User: What surface of the target does this nanobody cover?

The target, a lipocalin-like domain-containing protein from Chitinophaga: MKITKLLAGALCLALFATACKKEDQGTLGPIAGQWKATYQVTTATFQGQIIRDTTNILVEGDYVAFRESDTVYVVDHGQAAEVNFYRINGRSIVISPNPSCTGAGSDDFRIDYIHAGEMSFSEPQIIVVHGVTTRATVATIFKK

The starting nanobody: EVQLVESGGGLVQAGGSLRLSCVASGITVSDAILAWYRQPPGNERDWVATILGEATSYADSVKGRFTVSRDNAKNTLYLQMNSLEPEDTATYYCWDVRKNIWGQGTLVTVSS

Modelled complex:
């Protein structure tokens, strides 16, 4: 589900975003239901400019299905569904195959928003822009 | 009154196989979220595998070697352990995730 690509020739693609976008800080909607990961938005600041790159990650048949208060089913590249567990604390969500939501294999994300048909989870990443190691935020956009 | 009783532990040589059983009473295993944990000597319990319906998940250290399954007619959870290594030595527990009920554990010792 997480894909990081080195975009050596993407230096001028920063053209698609120069203005800061304010994050949605409103009340989170219900996470329950079945969602498809559709695209990722990578955002970084490089030499005082905001760089945004959008990558389509939709895989037909893949989904994440949040069930009840603490379980999520994950289908990745058509493989059999895996059971995972989640805990939400404020704007943080931990997803883990371990029912205790601790230890190896756990992933931490920031919940940017949850709306009725769309939600966004983000995490920090390190990318390379014009040969320079740069801190970025990668947001994964999920749709029903 | 829910009880989980593990069995099938013992001494096995490295490379060998062993199947653990967890017999449940007071719950229906087909409706439960059940997990296997293990506690190596002198260490904390580590998660091994989870089953809910047809969905399963495994710790990276056991993927491809261990298989969790159940027999609904016998109300029993299983852990098939293949290609055992000395680091798999532990007391193995089954756990009902939602009811927070543990079995007493069964000891597995893997010798080199």
């Amino acid at each position: 589900m997480k894909i990081t690509k080195l975009l050596a020739g993407a230096l001028c693609l920063a053209l698609f975003a120069t203005a800061c976008k304010k994050e949605d800080q409103g009340t989170l909607g219900p996470i329950a239901g079945q969602w498809k990961a559709t695209y990722q938005v990578t955002t970084a600041t490089f030499q005082g400019q905001i760089i945004r790159d959008t990558t389509n990650i939709l895989v037909e048949g893949d989904y994440v299905a949040f069930r009840e208060s603490d379980t999520v089913y994950v289908v990745d590249h058509g493989q059999a569904a895996e059971v995972n567990f989640y805990r939400i604390n404020g704007r943080s969500i931990v997803i883990s195959p371990n029912p205790s939501c601790t230890g190896a294999g756990s992933d931490d994300f920031r919940i940017d928003y949850i709306h009725a048909g769309e939600m966004s989870f983000s995490e920090p990443q390190i990318i390379v822009v014009h040969g320079v190691t740069t801190r970025a935020t990668v947001a994964t956009i999920f749709k029903k | 009154e829910v009880q989980l009783v593990e069995s099938g532990g013992g001494l096995v040589q490295a490379g060998g196989s062993l199947r653990l059983s967890c017999v449940a009473s007071g719950i229906t295993v087909s409706d439960a979220i059940l997990a296997w944990y293990r506690q190596p000597p002198g260490n904390e319990r580590d998660w091994v595998a989870t089953i809910l319906g047809e969905a399963t998940s495994y710790a990276d250290s056991v993927k491809g070697r261990f298989t969790v399954s159940r027999d609904n007619a016998k109300n029993t959870l299983y852990l098939q352990m293949n290609s055992l290594e000395p680091e798999d030595t532990a007391t193995y527990y089954c756990w009902d995730v939602r009811k927070n009920i543990w079995g007493q554990g069964t000891l597995v010792t893997v010798s080199s």

Expert: It covers a patch of strands carrying the target's Y73, V83, F85 and acidic D70 and E82, plus loops bearing E68 and P97 to P99. Numbering runs sequentially along each chain, without an antibody scheme. All structures and effects here are computed predictions of the interface, not measurements.

User: What does L52V do in the binder's CDR2?

Expert: Predicted binding is improved. Leucine lies against the target's Y73 and V83, while the shorter valine keeps only V83, so the contacts don't explain the gain. This mutant becomes the best design so far.

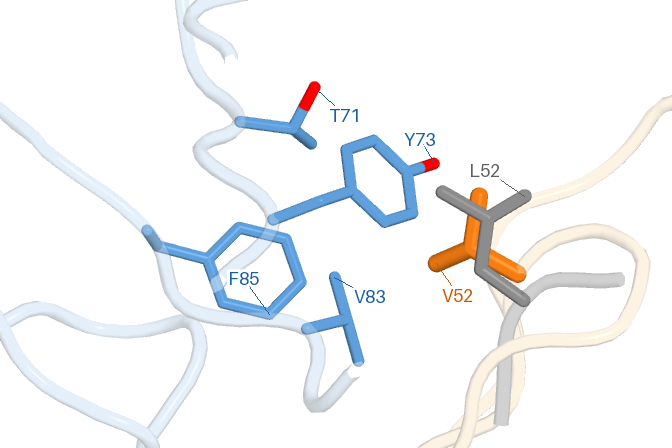
L52V near the target's Y73, V83 and F85, with the old side chain gray, the new one orange and target residues blue. Only one of the repeated predictions is pictured each time, with dashes for its possible hydrogen bonds; a bond that most other predictions lack is treated as absent in the text.

User: And A55L, in the same loop?

Expert: Predicted binding is about the same, so A55 stays. Leucine touches the target's Y73 and V83 just as alanine does. Elsewhere, the binder's S57 stops packing against V83, and its R98 loses the salt bridges to the target's E68 and D70.

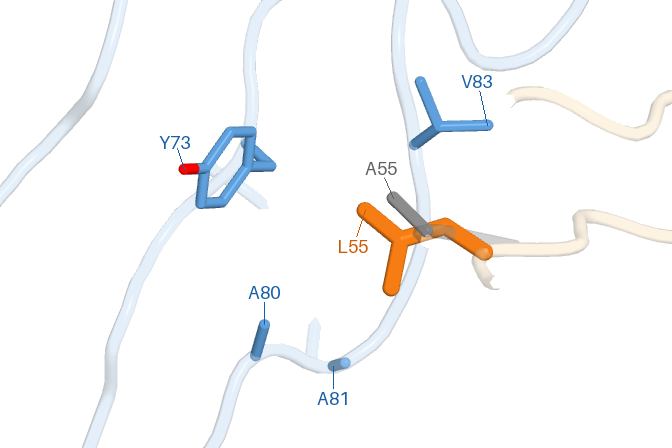
A55L with the target's Y73, A80, A81 and V83.

User: How about T50N/V97R/R98H, spanning CDR2 and CDR3?

Expert: This is expected to be a much weaker binder, with no reliable placement on the target. Beforehand, T50 rests on the target's F85 and P99, V97 on P99, and R98 pairs with E68 and D70. Polar replacements may suit those rings poorly, and histidine is mostly uncharged, but no change is tested alone.

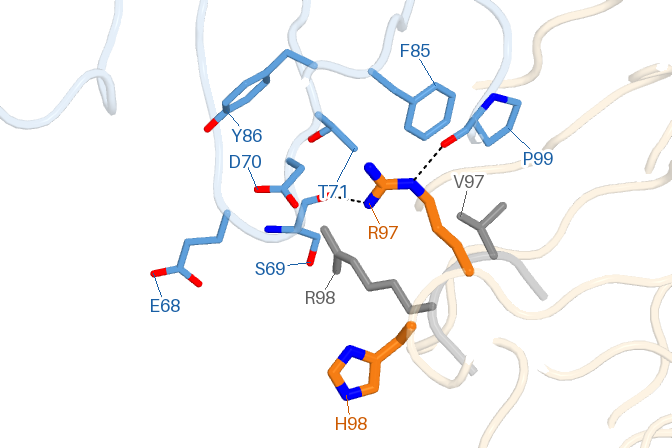
V97R and R98H near the target's E68, D70, F85 and P99.

User: What happens with V52L/V97S/R98K?

Expert: Predicted binding drops sharply, and the binding position becomes uncertain. L52 is workable in the starting design, so suspicion falls on CDR3. Serine offers the target's P99 little nonpolar surface, and lysine keeps the charge but lacks arginine's broad hydrogen-bonding tip.

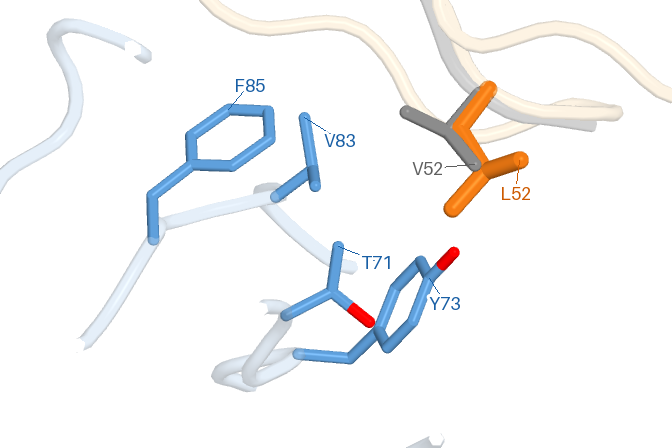
V52L, laid onto the earlier design's pose, near the target's Y73 and V83.

User: And S57Q/V97Y, in CDR2 and CDR3?

Expert: The pair is expected to enhance affinity, and both are carried forward. S57 hydrogen-bonds to the backbone of the target's V83, whereas the longer glutamine lies along E82, V83 and P97 and bonds to N84. Y97 trades valine's P99 contact for packing on F85 and a hydrogen bond to D70, as suits a ring tipped with a hydroxyl.

The binder's V52 and T56 also gain backbone hydrogen bonds to the target's Y73 and A81, respectively, although its Y37 lets go of N98 and its R98 of E68. Either change, or both, could account for the gain.

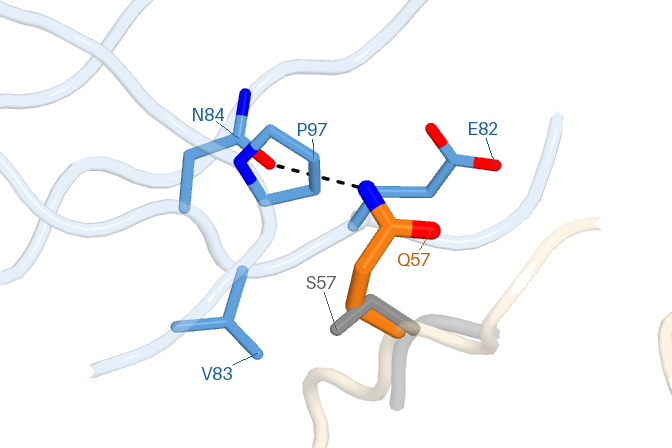
S57Q with the target's E82, V83, N84 and P97.

User: What does V52I do?

Expert: It is expected to reduce affinity greatly, leaving no dependable model of the complex. V52 sits against the target's Y73 and V83, its backbone bonded to Y73. Isoleucine adds just a methyl group, but since leucine fits in the starting design, shape may matter more than size.

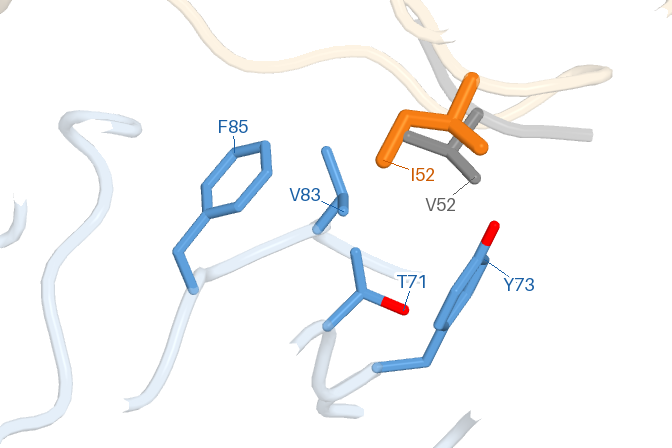
V52I near the target's Y73, V83 and F85.

User: What about W95Y/R98K in CDR3?

Expert: Predicted binding is reduced, and the nanobody sits differently. W95 rests on the target's P99, but Y95 only grazes R67 and E68. Position 98 swaps a hydrogen bond to S69 for a backbone bond to R67 and packing against Y73. Either change might cause the shift.

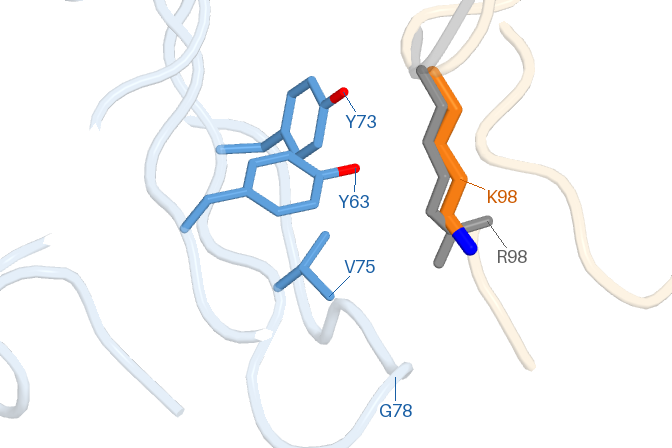
R98K, with the old binder laid onto the new pose, near the target's Y63, Y73, V75 and G78.

User: How does I33Y in CDR1 fare?

Expert: The mutant is expected to be a far weaker binder and has no convincing pose. I33 packs against the target's F85, and a large ring with a polar tip may not fit there.

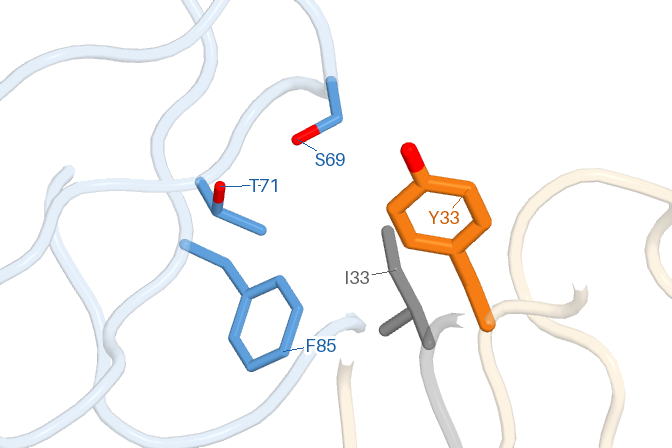
I33Y near the target's S69, T71 and F85.

User: And A55G/Y97D?

Expert: Predicted binding is greatly reduced, with no trustworthy placement. Glycine removes the methyl group nestled among the target's Y73, A81, E82 and V83. Aspartate removes the ring on F85 and would put negative charge near the target's D70. Both could hurt.

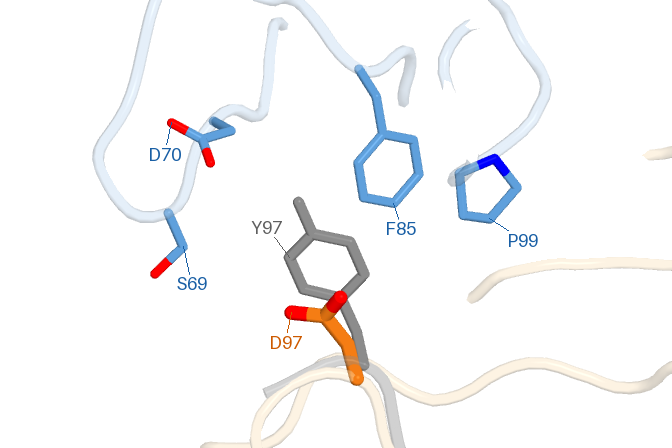
Y97D, laid onto the earlier design's pose, near the target's D70, F85 and P99.

User: What comes of Q57S/Y97A/R98K?

Expert: Together they are expected to reduce affinity severely, and the pose is unresolved. They remove the side chains that hydrogen-bond to the target's N84, D70 and S69, along with tyrosine's packing on F85. Their separate costs are unknown.

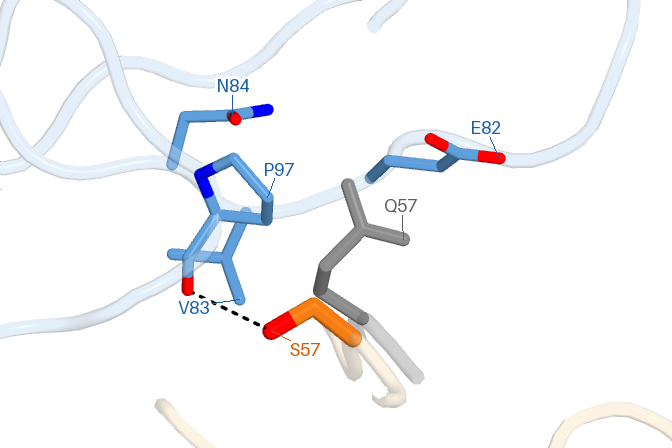
Q57S near the target's E82, V83, N84 and P97.

User: And I33A/Q57S?

Expert: This is expected to be a weaker binder. A33 makes no lasting contact with the target, leaving F85 less covered, and S57 returns to the backbone of V83, giving up N84, E82 and P97. The binder's V52 also loses Y73. Restored bonds from its Y37 to N98 and its R98 to D70 apparently don't compensate.

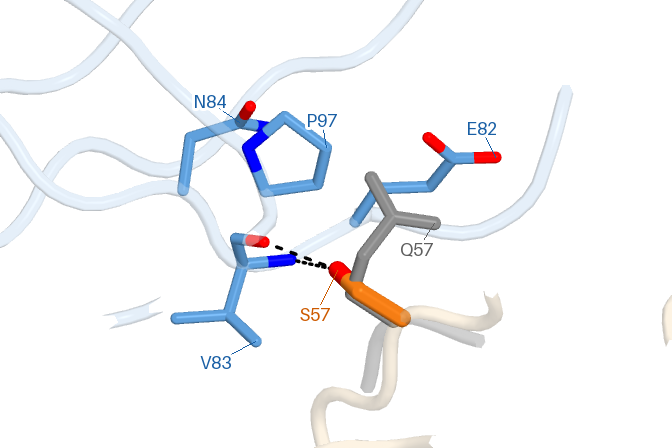
Q57S with the target's E82, V83, N84 and P97.

User: What about I33L?

Expert: Predicted binding improves, making this the best design so far. Leucine packs on the target's F85 as isoleucine does, but branches farther from the backbone. That may let CDR3 settle: Y97 now packs against the target's D70, and R98 forms salt bridges with E68 and D70. The backbone bond from the binder's V52 to Y73 is lost.

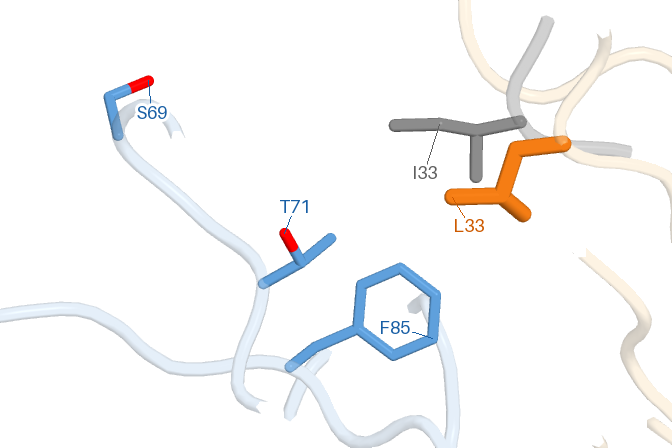
I33L with the target's S69, T71 and F85.

User: What does A55W/T56K/Q57I do to CDR2?

Expert: Predicted binding falls steeply, and no credible pose emerges. This stretch normally runs along the target, with T56 bonded backbone to backbone with A81 and V83. Tryptophan may be too bulky in alanine's place, and isoleucine cannot make glutamine's hydrogen bond to N84, though neither is isolated.

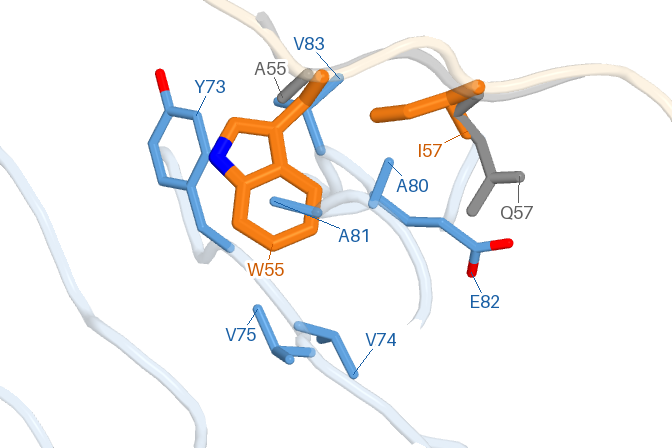
A55W and Q57I, laid onto the earlier design's pose, near the target's Y73, A81, E82 and V83.

User: And E54D, in that loop?

Expert: Predicted binding is essentially unchanged, so E54 stays. Both acidic side chains merely brush the target's A81.

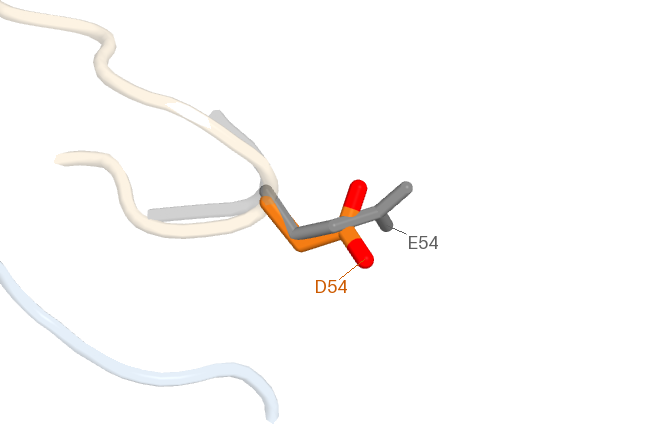
E54D, with no target residue close enough to draw.

User: What about A55G alone?

Expert: It is expected to reduce affinity drastically, with no settled pose. Alanine touches the target's Y73, A81 and V83, and glycine probably both loses that packing and loosens the loop. This change could therefore be enough to explain A55G/Y97D.

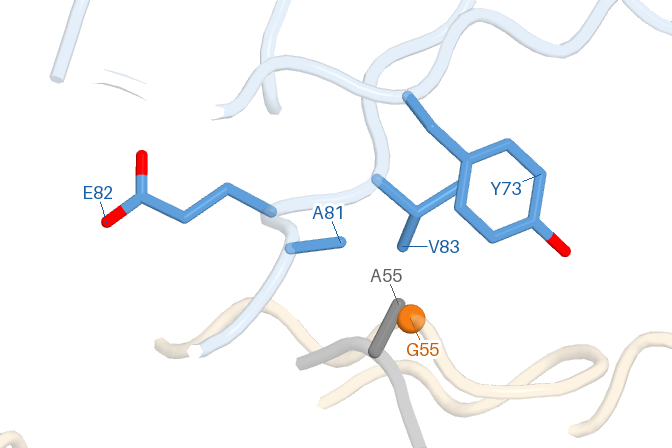
A55G near the target's Y73, A81, E82 and V83.

User: How does T56I/R98H compare?

Expert: It is expected to be a much weaker binder. I56 keeps the backbone bond to the target's A81 but loses the one to V83. H98 only skims E68, where arginine forms salt bridges with E68 and D70. Either loss could matter.

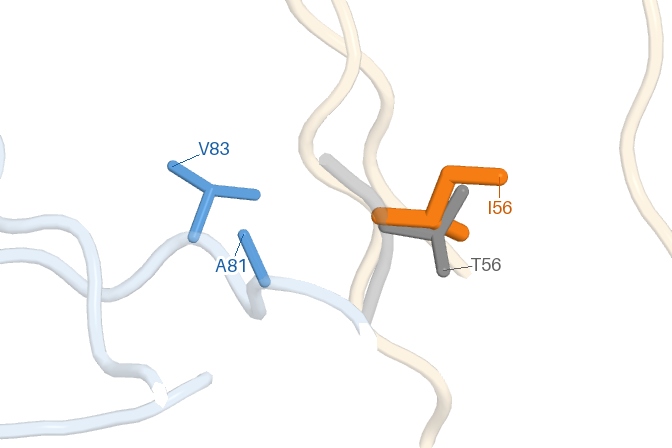
T56I with the target's A81 and V83.

User: And L33V/Y97R?

Expert: Predicted binding is far poorer, with no reliable docking position. Both original residues lie against the target's F85, and Y97 also contacts D70 and P99. Arginine might pair with D70, but a shorter residue at 33 and no ring at 97 plausibly leave F85 poorly covered.

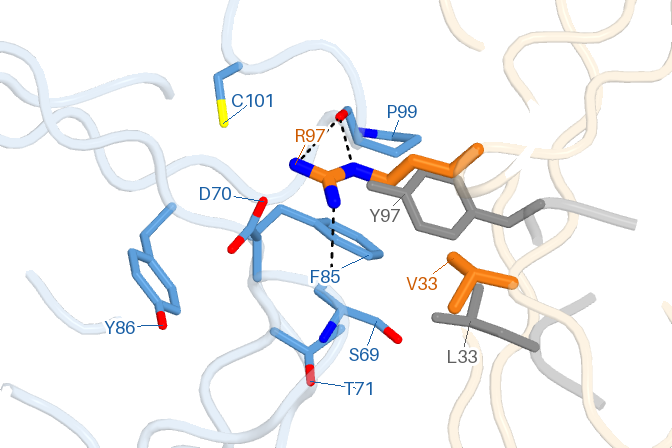
Y97R and L33V near the target's D70, F85 and P99.

User: What about A35T/V52M/E54D, across CDR1 and CDR2?

Expert: The combination is expected to enhance affinity and is kept. T35 lightly touches the target's P99, where alanine has no steady contact. Flexible M52 packs on Y73 and gives up V83, while D54 still only brushes A81. The binder's A55 gains packing on the target's E82 and its Q57 a hydrogen bond to it, while its W95 leaves P99. E54D alone is neutral, which points to the other changes without separating them.

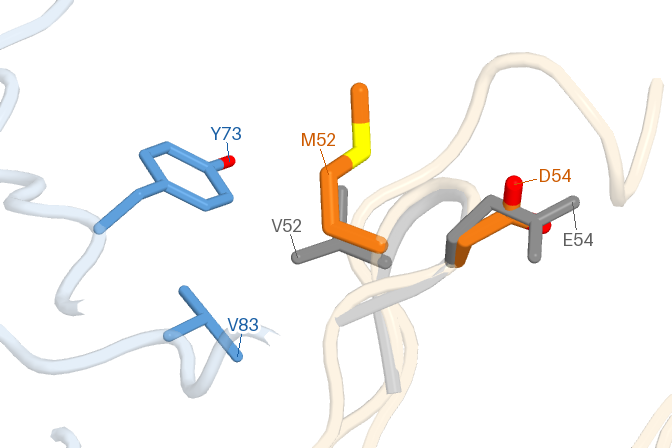
V52M and E54D with the target's Y73 and V83.

User: Which design is best overall, and what does this target want?

Expert: That last mutant, carrying I33L/A35T/L52M/E54D/S57Q/V97Y relative to the start, is expected to be a far stronger binder than the starting design, and its interface is modelled with confidence.

Its sequence: EVQLVESGGGLVQAGGSLRLSCVASGITVSDALLTWYRQPPGNERDWVATIMGDATQYADSVKGRFTVSRDNAKNTLYLQMNSLEPEDTATYYCWDYRKNIWGQGTLVTVSS

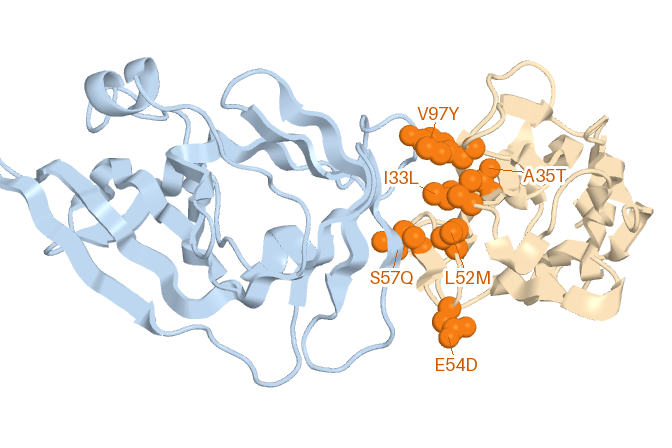
The whole final complex, with the target pale blue, the binder pale orange and side chains that differ from the start as orange spheres.

The predictions favor nonpolar cover for the target's F85, from leucine at binder position 33 and tyrosine at 97, whose hydroxyl also reaches D70. The binder's T50 rests on V83 and F85, and its framework W47 on P97 to P99. In CDR2, they favor methionine or valine at 52 against Y73, alanine at 55, T56 with its backbone paired to A81 and V83, and glutamine at 57 for hydrogen bonds to E82 and N84. Arginine at 98 suits the acidic E68 and D70.

They disfavor tyrosine at 33, isoleucine at 52 and glycine at 55, each costly alone. Replacing R98 or putting a small or charged residue at 97 also looks unwise, though that evidence comes only from combined changes.